A minibinder against a pyridoxamine 5'-phosphate oxidase family protein

The target was a pyridoxamine 5'-phosphate oxidase family protein from Actinoalloteichus, possibly a single domain of it. Its site combined strands, loops and helical segments, presenting aromatic side chains alongside both acidic and basic ones.

Target sequence: METDIPADDAADLVSWEEGGGPPSRTEPLFGPSDASPFDAQAPLTPWSEAERRLAAASTVWLVTTRPDGRPHAVPVFAVWVDGALFVTLRPGSRKGRNLAVNPQVSVIVSSDELELVLEGRAERVREVRGLRRVGDALAGRFGWRLAVADDGVVTDPDLPGEPEYGIYGVVPRVSFGFAEVSATRWSW

Starting 65-residue binder: MSKEERKAAKELFLLVKKSLQNTPKEEAEKVKKFIEKKIKKNKYLSEKIKEELLKMAELIEKVDF

Predicted starting complex, target first:
């Protein structure tokens, strides 16, 4: 493989990481003067631990907003690729229609030792190389093989009508981690 | 569970789960019928696993994901 990637290819891969990457701040959720059940002396959860939990999650909860403002929360397939979380969904589904009007989301990942909440935006991936990279991750993690056409149309050939799917990258703005002894805020 | 049954179960549970989470209401009946047919025709699955998958597939028409 050539070590030099053409500028267009690099721009395609980077465009879905806009506003992503590691947080710029990690801080306690509660200040020292707040009444809190957490140990003020306990170490904060590092973002690397949150990343580990996001990468291991088989199912995450995606919260979107209906046009009338009512929340919609459902489990989705998700994969962690290149430092970002990606979810896949039908554009015609409730969550897909919600995202077309309002891209603001929450993502919830529960595990025995850490409860994670990511708050930010879901942005549809359009670049073919990004789509194929996420598609490969879905195939490796879940055996879910989506077809990615050269024009960026993504379909599921295993279903009647080979329906279109969308792949969305989650761009966090603020996130929270609740561990046994600490509560952590990460900001971007 | 045999290797063949394990593989078939994994594939069909994935098919049902992704369909539950993503099928728009207007496509639900067609998708459900397709999935039921694949479950019933599978030669490796025990009747117990087929029954479980069919119960899950019933939900495809009942939710708005």
């Amino acid at each position: 493989m050539e070590t030099d990637i053409p500028a267009d290819d690099a721009a395609d891969l980077v465009s879905w990481e806009e506003g992503g990457g590691p947080p710029s701040r990690t801080e306690p959720l509660f200040g020292p003067s707040d009444a809190s059940p957490f140990d003020a002396q306990a170490p904060l959860t590092p973002w690397s631990e949150a990343e580990r939990r996001l990468a291991a999650a088989s199912t995450v909860w995606l919260v979107t907003t209906r046009p009338d403002g009512r929340p919609h929360a459902v489990p989705v397939f998700a994969v962690w690729v290149d430092g970002a979380l990606f979810v896949t969904l039908r554009p015609g589904s409730r969550k897909g229609r919600n995202l077309a009007v309002n891209p603001q989301v929450s993502v919830i990942v529960s595990s025995d030792e850490l409860e994670l909440v990511l708050e930010g935006r879901a942005e549809r991936v359009r670049e073919v190389r990004g789509l194929r990279r996420v598609g490969d991750a879905l195939a490796g993690r879940f055996g879910w093989r989506l077809a990615v056409a050269d024009d960026g149309v993504v379909t599921d050939p295993d279903l009647p009508g080979e329906p279109e799917y969308g792949i969305y990258g989650v761009v966090p703005r603020v996130s929270f981690g609740f561990a046994e002894v600490s509560a952590t805020r990460w900001s971007w | 569970m045999s290797k063949e049954e394990r593989k078939a179960a994994k594939e069909l549970f994935l098919l049902v789960k992704k369909s539950l989470q993503n099928t728009p209401k207007e496509e639900a009946e067609k998708v459900k019928k397709f999935i039921e047919k694949k479950i019933k025709k599978n030669k490796y699955l025990s009747e117990k696993i087929k029954e479980e998958l069919l119960k899950m597939a019933e939900l495809i028409e009942k939710v708005d994901f």

All structures and changes in binding were predicted by computer, and none was measured in the laboratory. Each mutant was made from the template, the best binder so far, and compared with it.

The first mutant combined S19P and F65Y. Binder Ser19, in helix 1, had grazed target Leu159, while the terminal Phe65 had rested on target Val74 and hydrogen-bonded through its backbone to Lys95. Our calculations indicated that the pair strongly disfavored complex formation. No reliable binding pose emerged. Proline may have disrupted the helix, but its effect could not be separated from that of the added tyrosine hydroxyl.

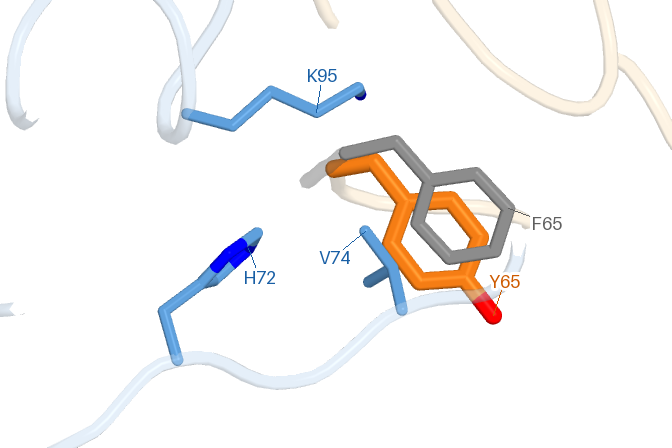
F65Y near target His72, Val74 and Lys95, with the old side chain gray, the new one orange and target residues blue. The close-ups each come from a single predicted structure, whose polar contacts are dashed; the discussion ignores those that don't recur across predictions.

K18L and D64A each removed a charge. Binder Lys18, in helix 1, had lain against target Phe77 and Trp144 and formed salt bridges with Asp156 and Asp158. Binder Asp64, in the tail, had paired with target Arg94 and made a backbone hydrogen bond to His72. In this mutant, the predicted interaction was much weaker. The binder could not be placed with confidence, plausibly because neither leucine nor alanine can form a salt bridge.

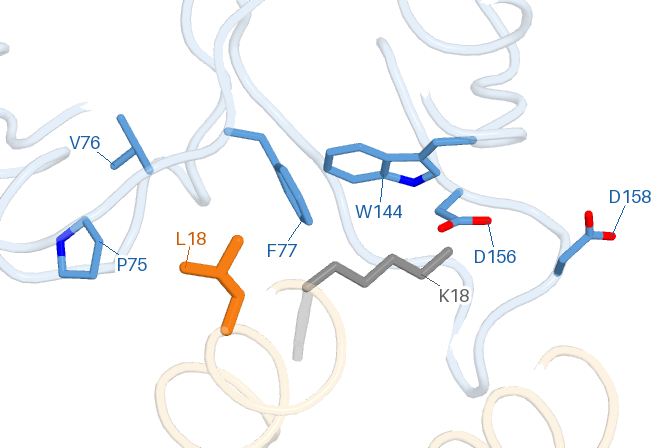
K18L with target Phe77, Trp144, Asp156 and Asp158.

F13E and Q21M both fell in helix 1. Binder Phe13 had made no lasting contact, whereas Gln21 had touched target Phe77 and made a backbone hydrogen bond to Lys95. This form was predicted to grip the target about as tightly as the template. Glu13 stayed out of the interface, and Met21 kept the earlier contacts while reaching target Pro75 and Val76. The extra packing brought no net benefit in this pairing.

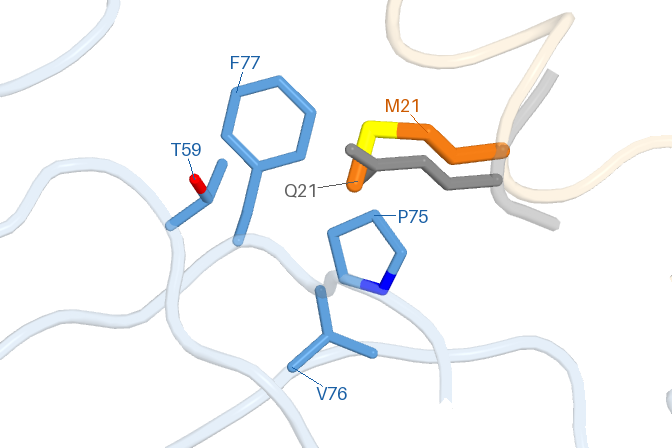
Q21M beside target Thr59, Pro75, Val76 and Phe77.

Next came L15F with F65L. Binder Leu15, in helix 1, had contacted target Leu159, and Phe65 had covered target Val74. The mutations were predicted to hurt binding severely. With no dependable pose, the cause was uncertain: a ring might have crowded position 15, or leucine might have filled the terminal site poorly.

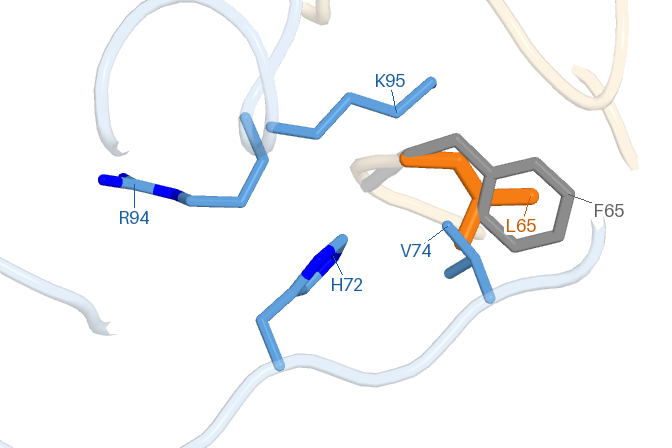
F65L among target His72, Val74, Arg94 and Lys95.

T23V altered the loop after helix 1, where binder Thr23 had no persistent contact. Given this mutation, the model expected diminished binding. Val23 brushed target Arg90, and binder Gln21 gained a hydrogen bond to the backbone of target Phe77, so the contacts did not explain the decline. A branched, wholly nonpolar side chain may have suited this turn poorly.

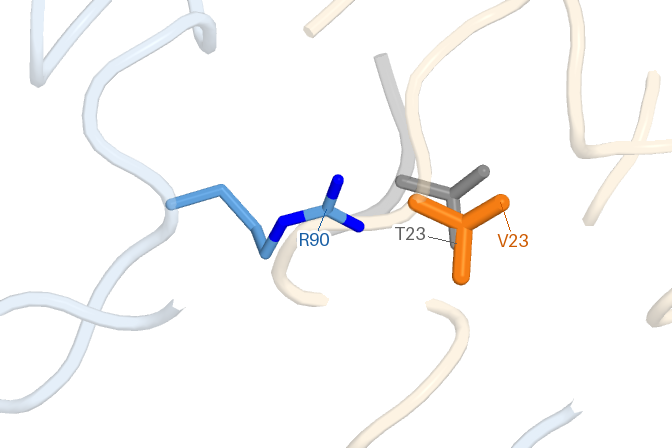
T23V next to target Arg90.

E27Y replaced the helix 2 glutamate that had formed a salt bridge with target Arg90. The calculations indicated that it greatly disfavored the complex. No credible pose remained. Since this was a single mutation, it suggested that an aromatic ring could not substitute for the carboxylate facing the arginine.

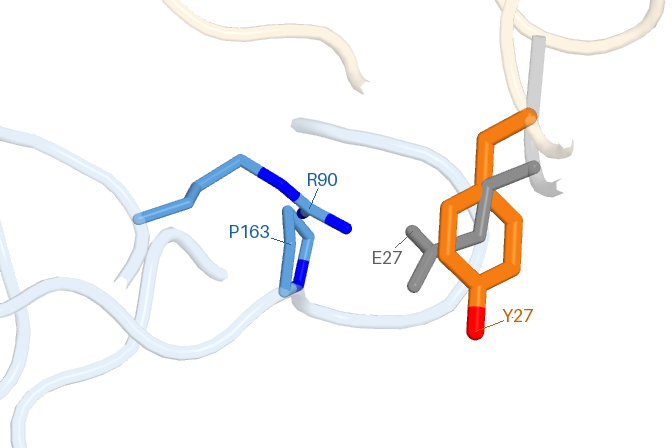
E27Y with target Arg90 and Pro163.

E27Q and D64N converted the binder's acidic partners of target Arg90 and Arg94 into amides. With these mutations, the modelled interaction was disfavored. The loss was plain rather than drastic, though the pose was again uncertain. Amides preserve approximate shape and can still hydrogen-bond, so charge itself probably mattered at one or both positions.

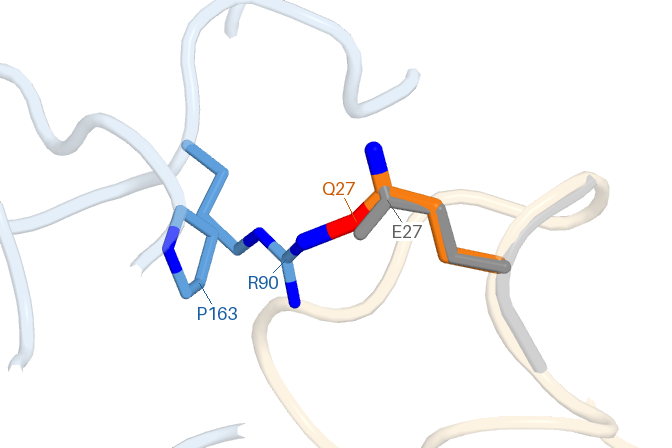
E27Q facing target Arg90 and Pro163.

L14R was paired with F65H. Binder Leu14, in helix 1, had nestled against target Phe77, Phe142, Gly143 and Trp144, and Phe65 against target Val74. This form was predicted to hold the target far less tightly. It had no well-defined pose. Both mutations put polar groups on nonpolar surfaces, and either could have been responsible.

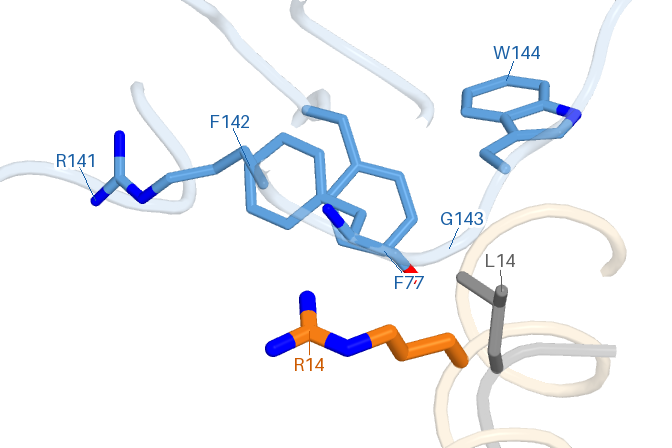
L14R amid target Phe77, Arg141, Phe142, Gly143 and Trp144.

K18L returned with Q21V. Both original binder residues had touched target Phe77, with Lys18 also reaching the target's Asp156 and Asp158. Predicted binding suffered badly. No pose could be trusted. Loss of the lysine's charge was a likely contributor, although valine, a poor helix former, may have added to the damage.

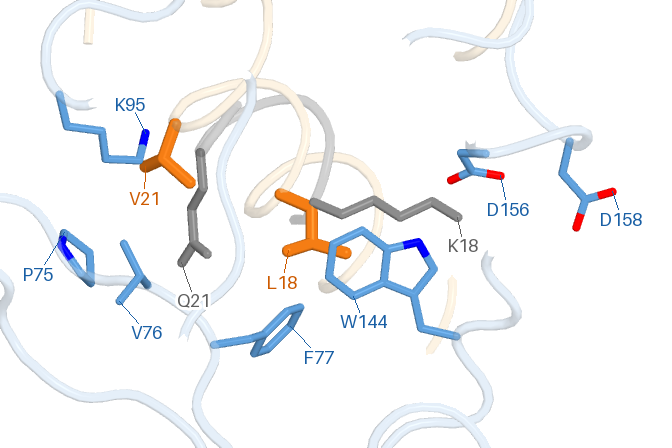
K18L and Q21V with target Phe77, Lys95, Trp144, Asp156 and Asp158.

K18Y changed only the binder lysine that had spanned the target's aromatic rings and aspartates. For this mutant, the model expected greatly reduced binding. It found no convincing placement. Lysine offers a slender hydrocarbon stem with a charged tip, and a bulky, neutral ring apparently could not serve both surfaces.

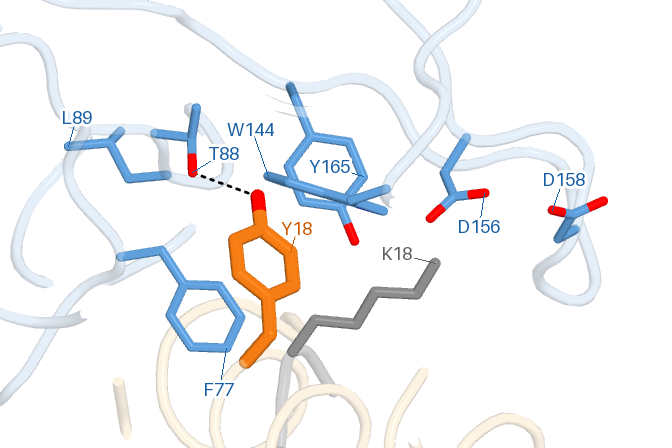
K18Y near target Phe77, Trp144, Asp156, Asp158 and Tyr165.

K18R and E27K changed the binder residues that had paired with the target aspartates and Arg90, respectively. Our calculations showed complex formation to be strongly disfavored. The pose was unresolved. Lys27 would be expected to repel target Arg90, so the mutant did not establish whether arginine was tolerable at position 18.

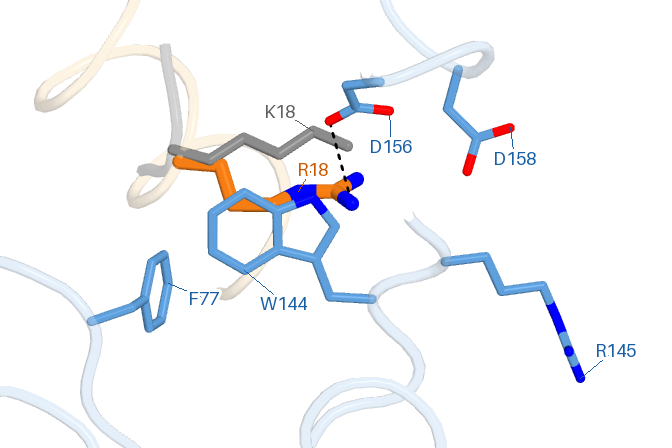
K18R with target Phe77, Trp144, Arg145, Asp156 and Asp158.

K32R lay in helix 2, where binder Lys32 had made no regular contact with the target. Under this mutation, the predicted interaction was essentially unaffected. Arg32 likewise stayed clear of the target, consistent with a harmless exchange of like charges.

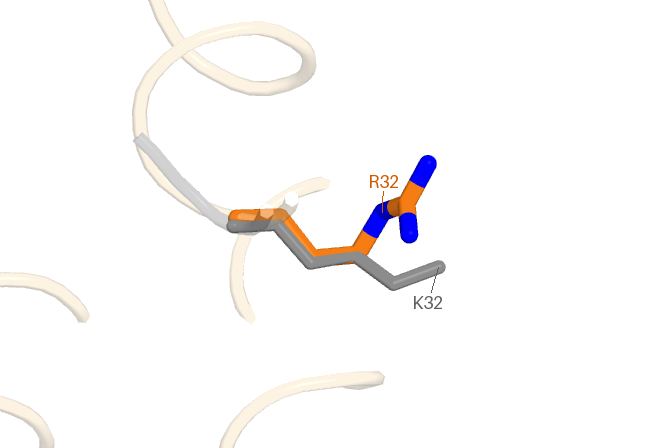
K32R, with no target residue near enough to draw.

K18Y was then combined with N22E. Binder Lys18 had engaged the target aspartates, while Asn22, at the end of helix 1, had touched target Arg90 and Tyr165 and hydrogen-bonded to the Arg90 backbone. This form was computed to grip much more weakly. It lacked a reliable pose. K18Y alone had behaved similarly, so the result showed only that Glu22 did not rescue it.

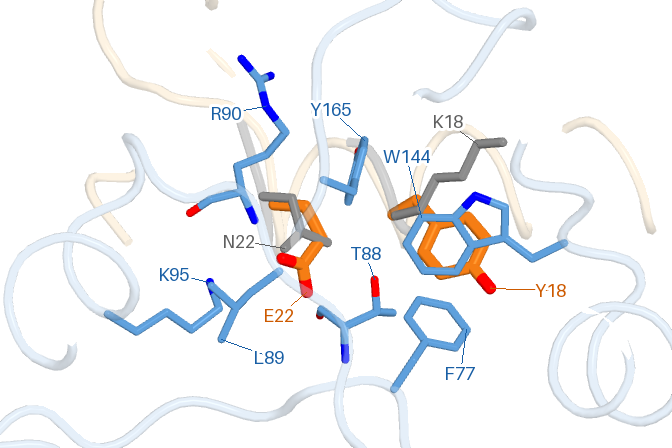
K18Y and N22E laid onto the earlier design's pose, with target Phe77, Arg90, Lys95, Trp144 and Tyr165.

Q21M reappeared with L59E. Binder Gln21 had contacted target Phe77 and Lys95, and binder Leu59, in helix 3, had no stable contact. The pair was predicted to help binding, and the mutant became the template. Met21 lay across target Thr59, Pro75, Val76 and Phe77 and retained the backbone bond to Lys95, while binder Glu59 remained off the interface. Flexible, nonpolar methionine plausibly suited this surface, but Q21M had been neutral alongside F13E, so neither mutation could take sole credit.

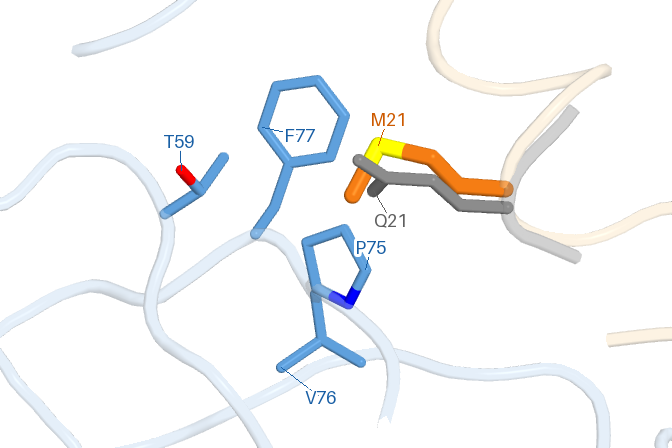
Q21M against target Thr59, Pro75, Val76 and Phe77.

T23A shortened binder Thr23, the loop residue without a lasting target contact. Given this mutation, the model expected improved binding, and it was carried forward. Ala23 only skimmed target Ser93, but its neighbors shifted. Binder Lys18 gained a backbone hydrogen bond to target Tyr165, Ser19 settled on target Leu159, and Asn22 reached target Leu89. Meanwhile binder Leu14, Leu15 and Lys18 lost their contacts with target Trp144, Leu159 and Asp158, respectively. Valine had also lacked the hydroxyl, so smaller size was the likelier advantage, perhaps letting helix 1 reseat.

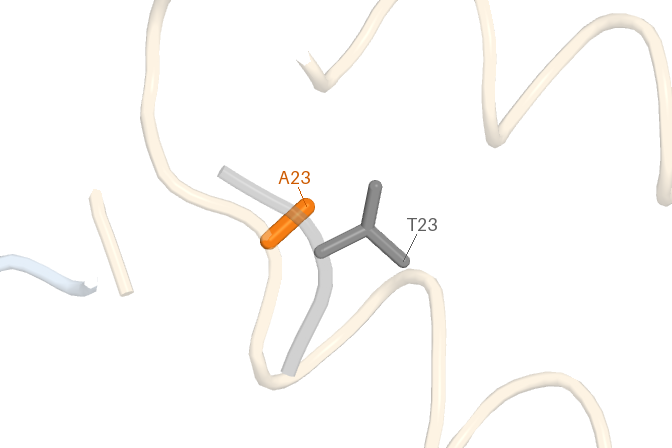
T23A, with no target residue within drawing range.

E29K and K48E reversed charges in binder helices 2 and 3, at positions that had not steadily touched the target. The calculations indicated that they strongly disfavored the complex, and the template was kept. No secure pose was obtained. Direct contacts offered no explanation, although altered electrostatics within the binder was a possibility.

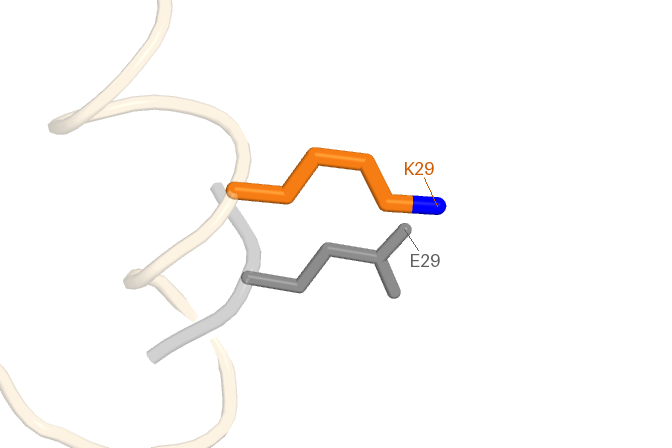
E29K, with no target residue close enough to show.

I35V and I60L were conservative mutations in helices 2 and 3, where neither binder isoleucine had a sustained target contact. In this mutant, the predicted interaction was favored, and both mutations entered the template. The new residues also stayed off the interface, yet binder Leu14 recovered target Trp144 and Lys18 regained its salt bridge to target Asp158. Repacking within the binder may have adjusted helix 1, though the individual contributions were unknown.

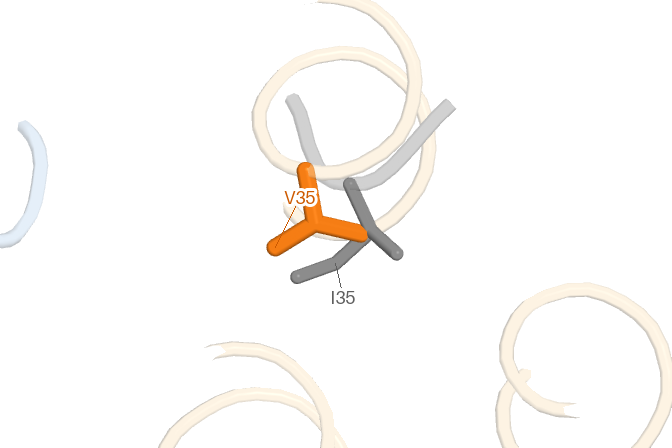
I35V, with no target residue near enough to include.

E29K was combined with K32R, both at helix 2 positions lacking steady target contacts. This form was predicted to grip about as firmly as the template, which was retained. Neither new residue engaged the target. Tolerance of Lys29 here pointed to K48E, or its combination with E29K, as the earlier liability, although the templates differed.

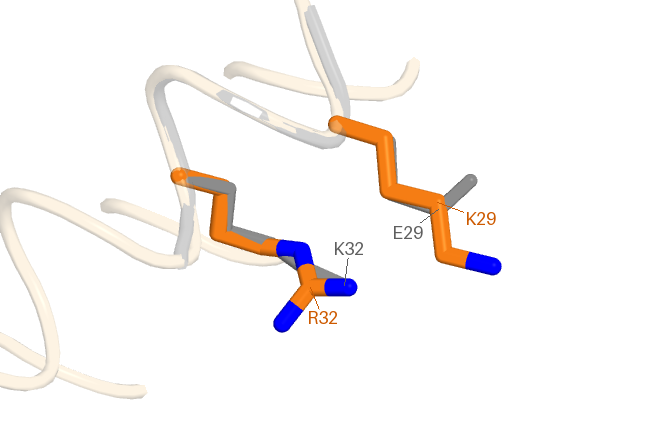
E29K and K32R, with no target residue close enough to draw.

The best design overall carried Q21M, T23A, I35V, L59E and I60L. Its predicted binding was far better than that of the starting binder, and its interface was modelled with confidence.

Final sequence: MSKEERKAAKELFLLVKKSLMNAPKEEAEKVKKFVEKKIKKNKYLSEKIKEELLKMAEELEKVDF

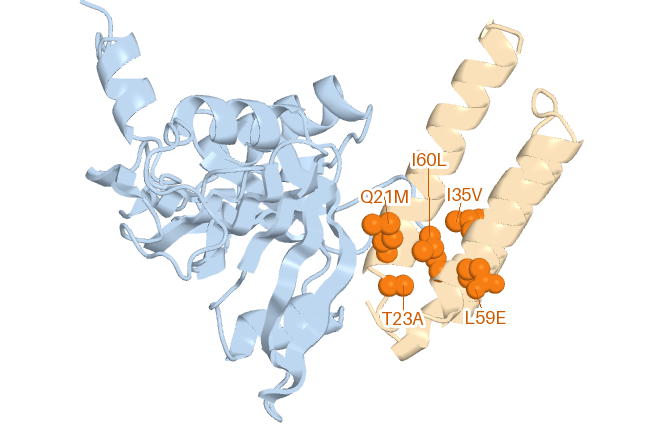
The whole final complex, with the target pale blue, the binder pale orange and side chains that differ from the start as orange spheres.

The predictions favored a binder that combined nonpolar packing with matched charges. Helix 1 carried much of the interface, with Leu14 in the target's Phe77, Phe142 and Trp144 patch, Lys18 reaching from target Trp144 to Asp156 and Asp158, Met21 on target Pro75, and Asn22 against target Leu89, Arg90, Lys95 and Tyr165. A small residue was preferred at binder position 23. Acidic Glu27 and Asp64 answered target Arg90 and Arg94, and Phe65 covered target Val74 while its backbone bonded to Lys95.

The clearest things to avoid, by these predictions, were tyrosine at binder position 18 or 27 and valine at 23. Paired mutations also argued, less directly, against proline in helix 1, a charge at 14, loss of the charges at 18, 27 or 64, and replacement of Phe65. Every predicted gain left those charges and the Leu14 and Phe65 anchors in place, and each included a mutation at or beyond the edge of the interface.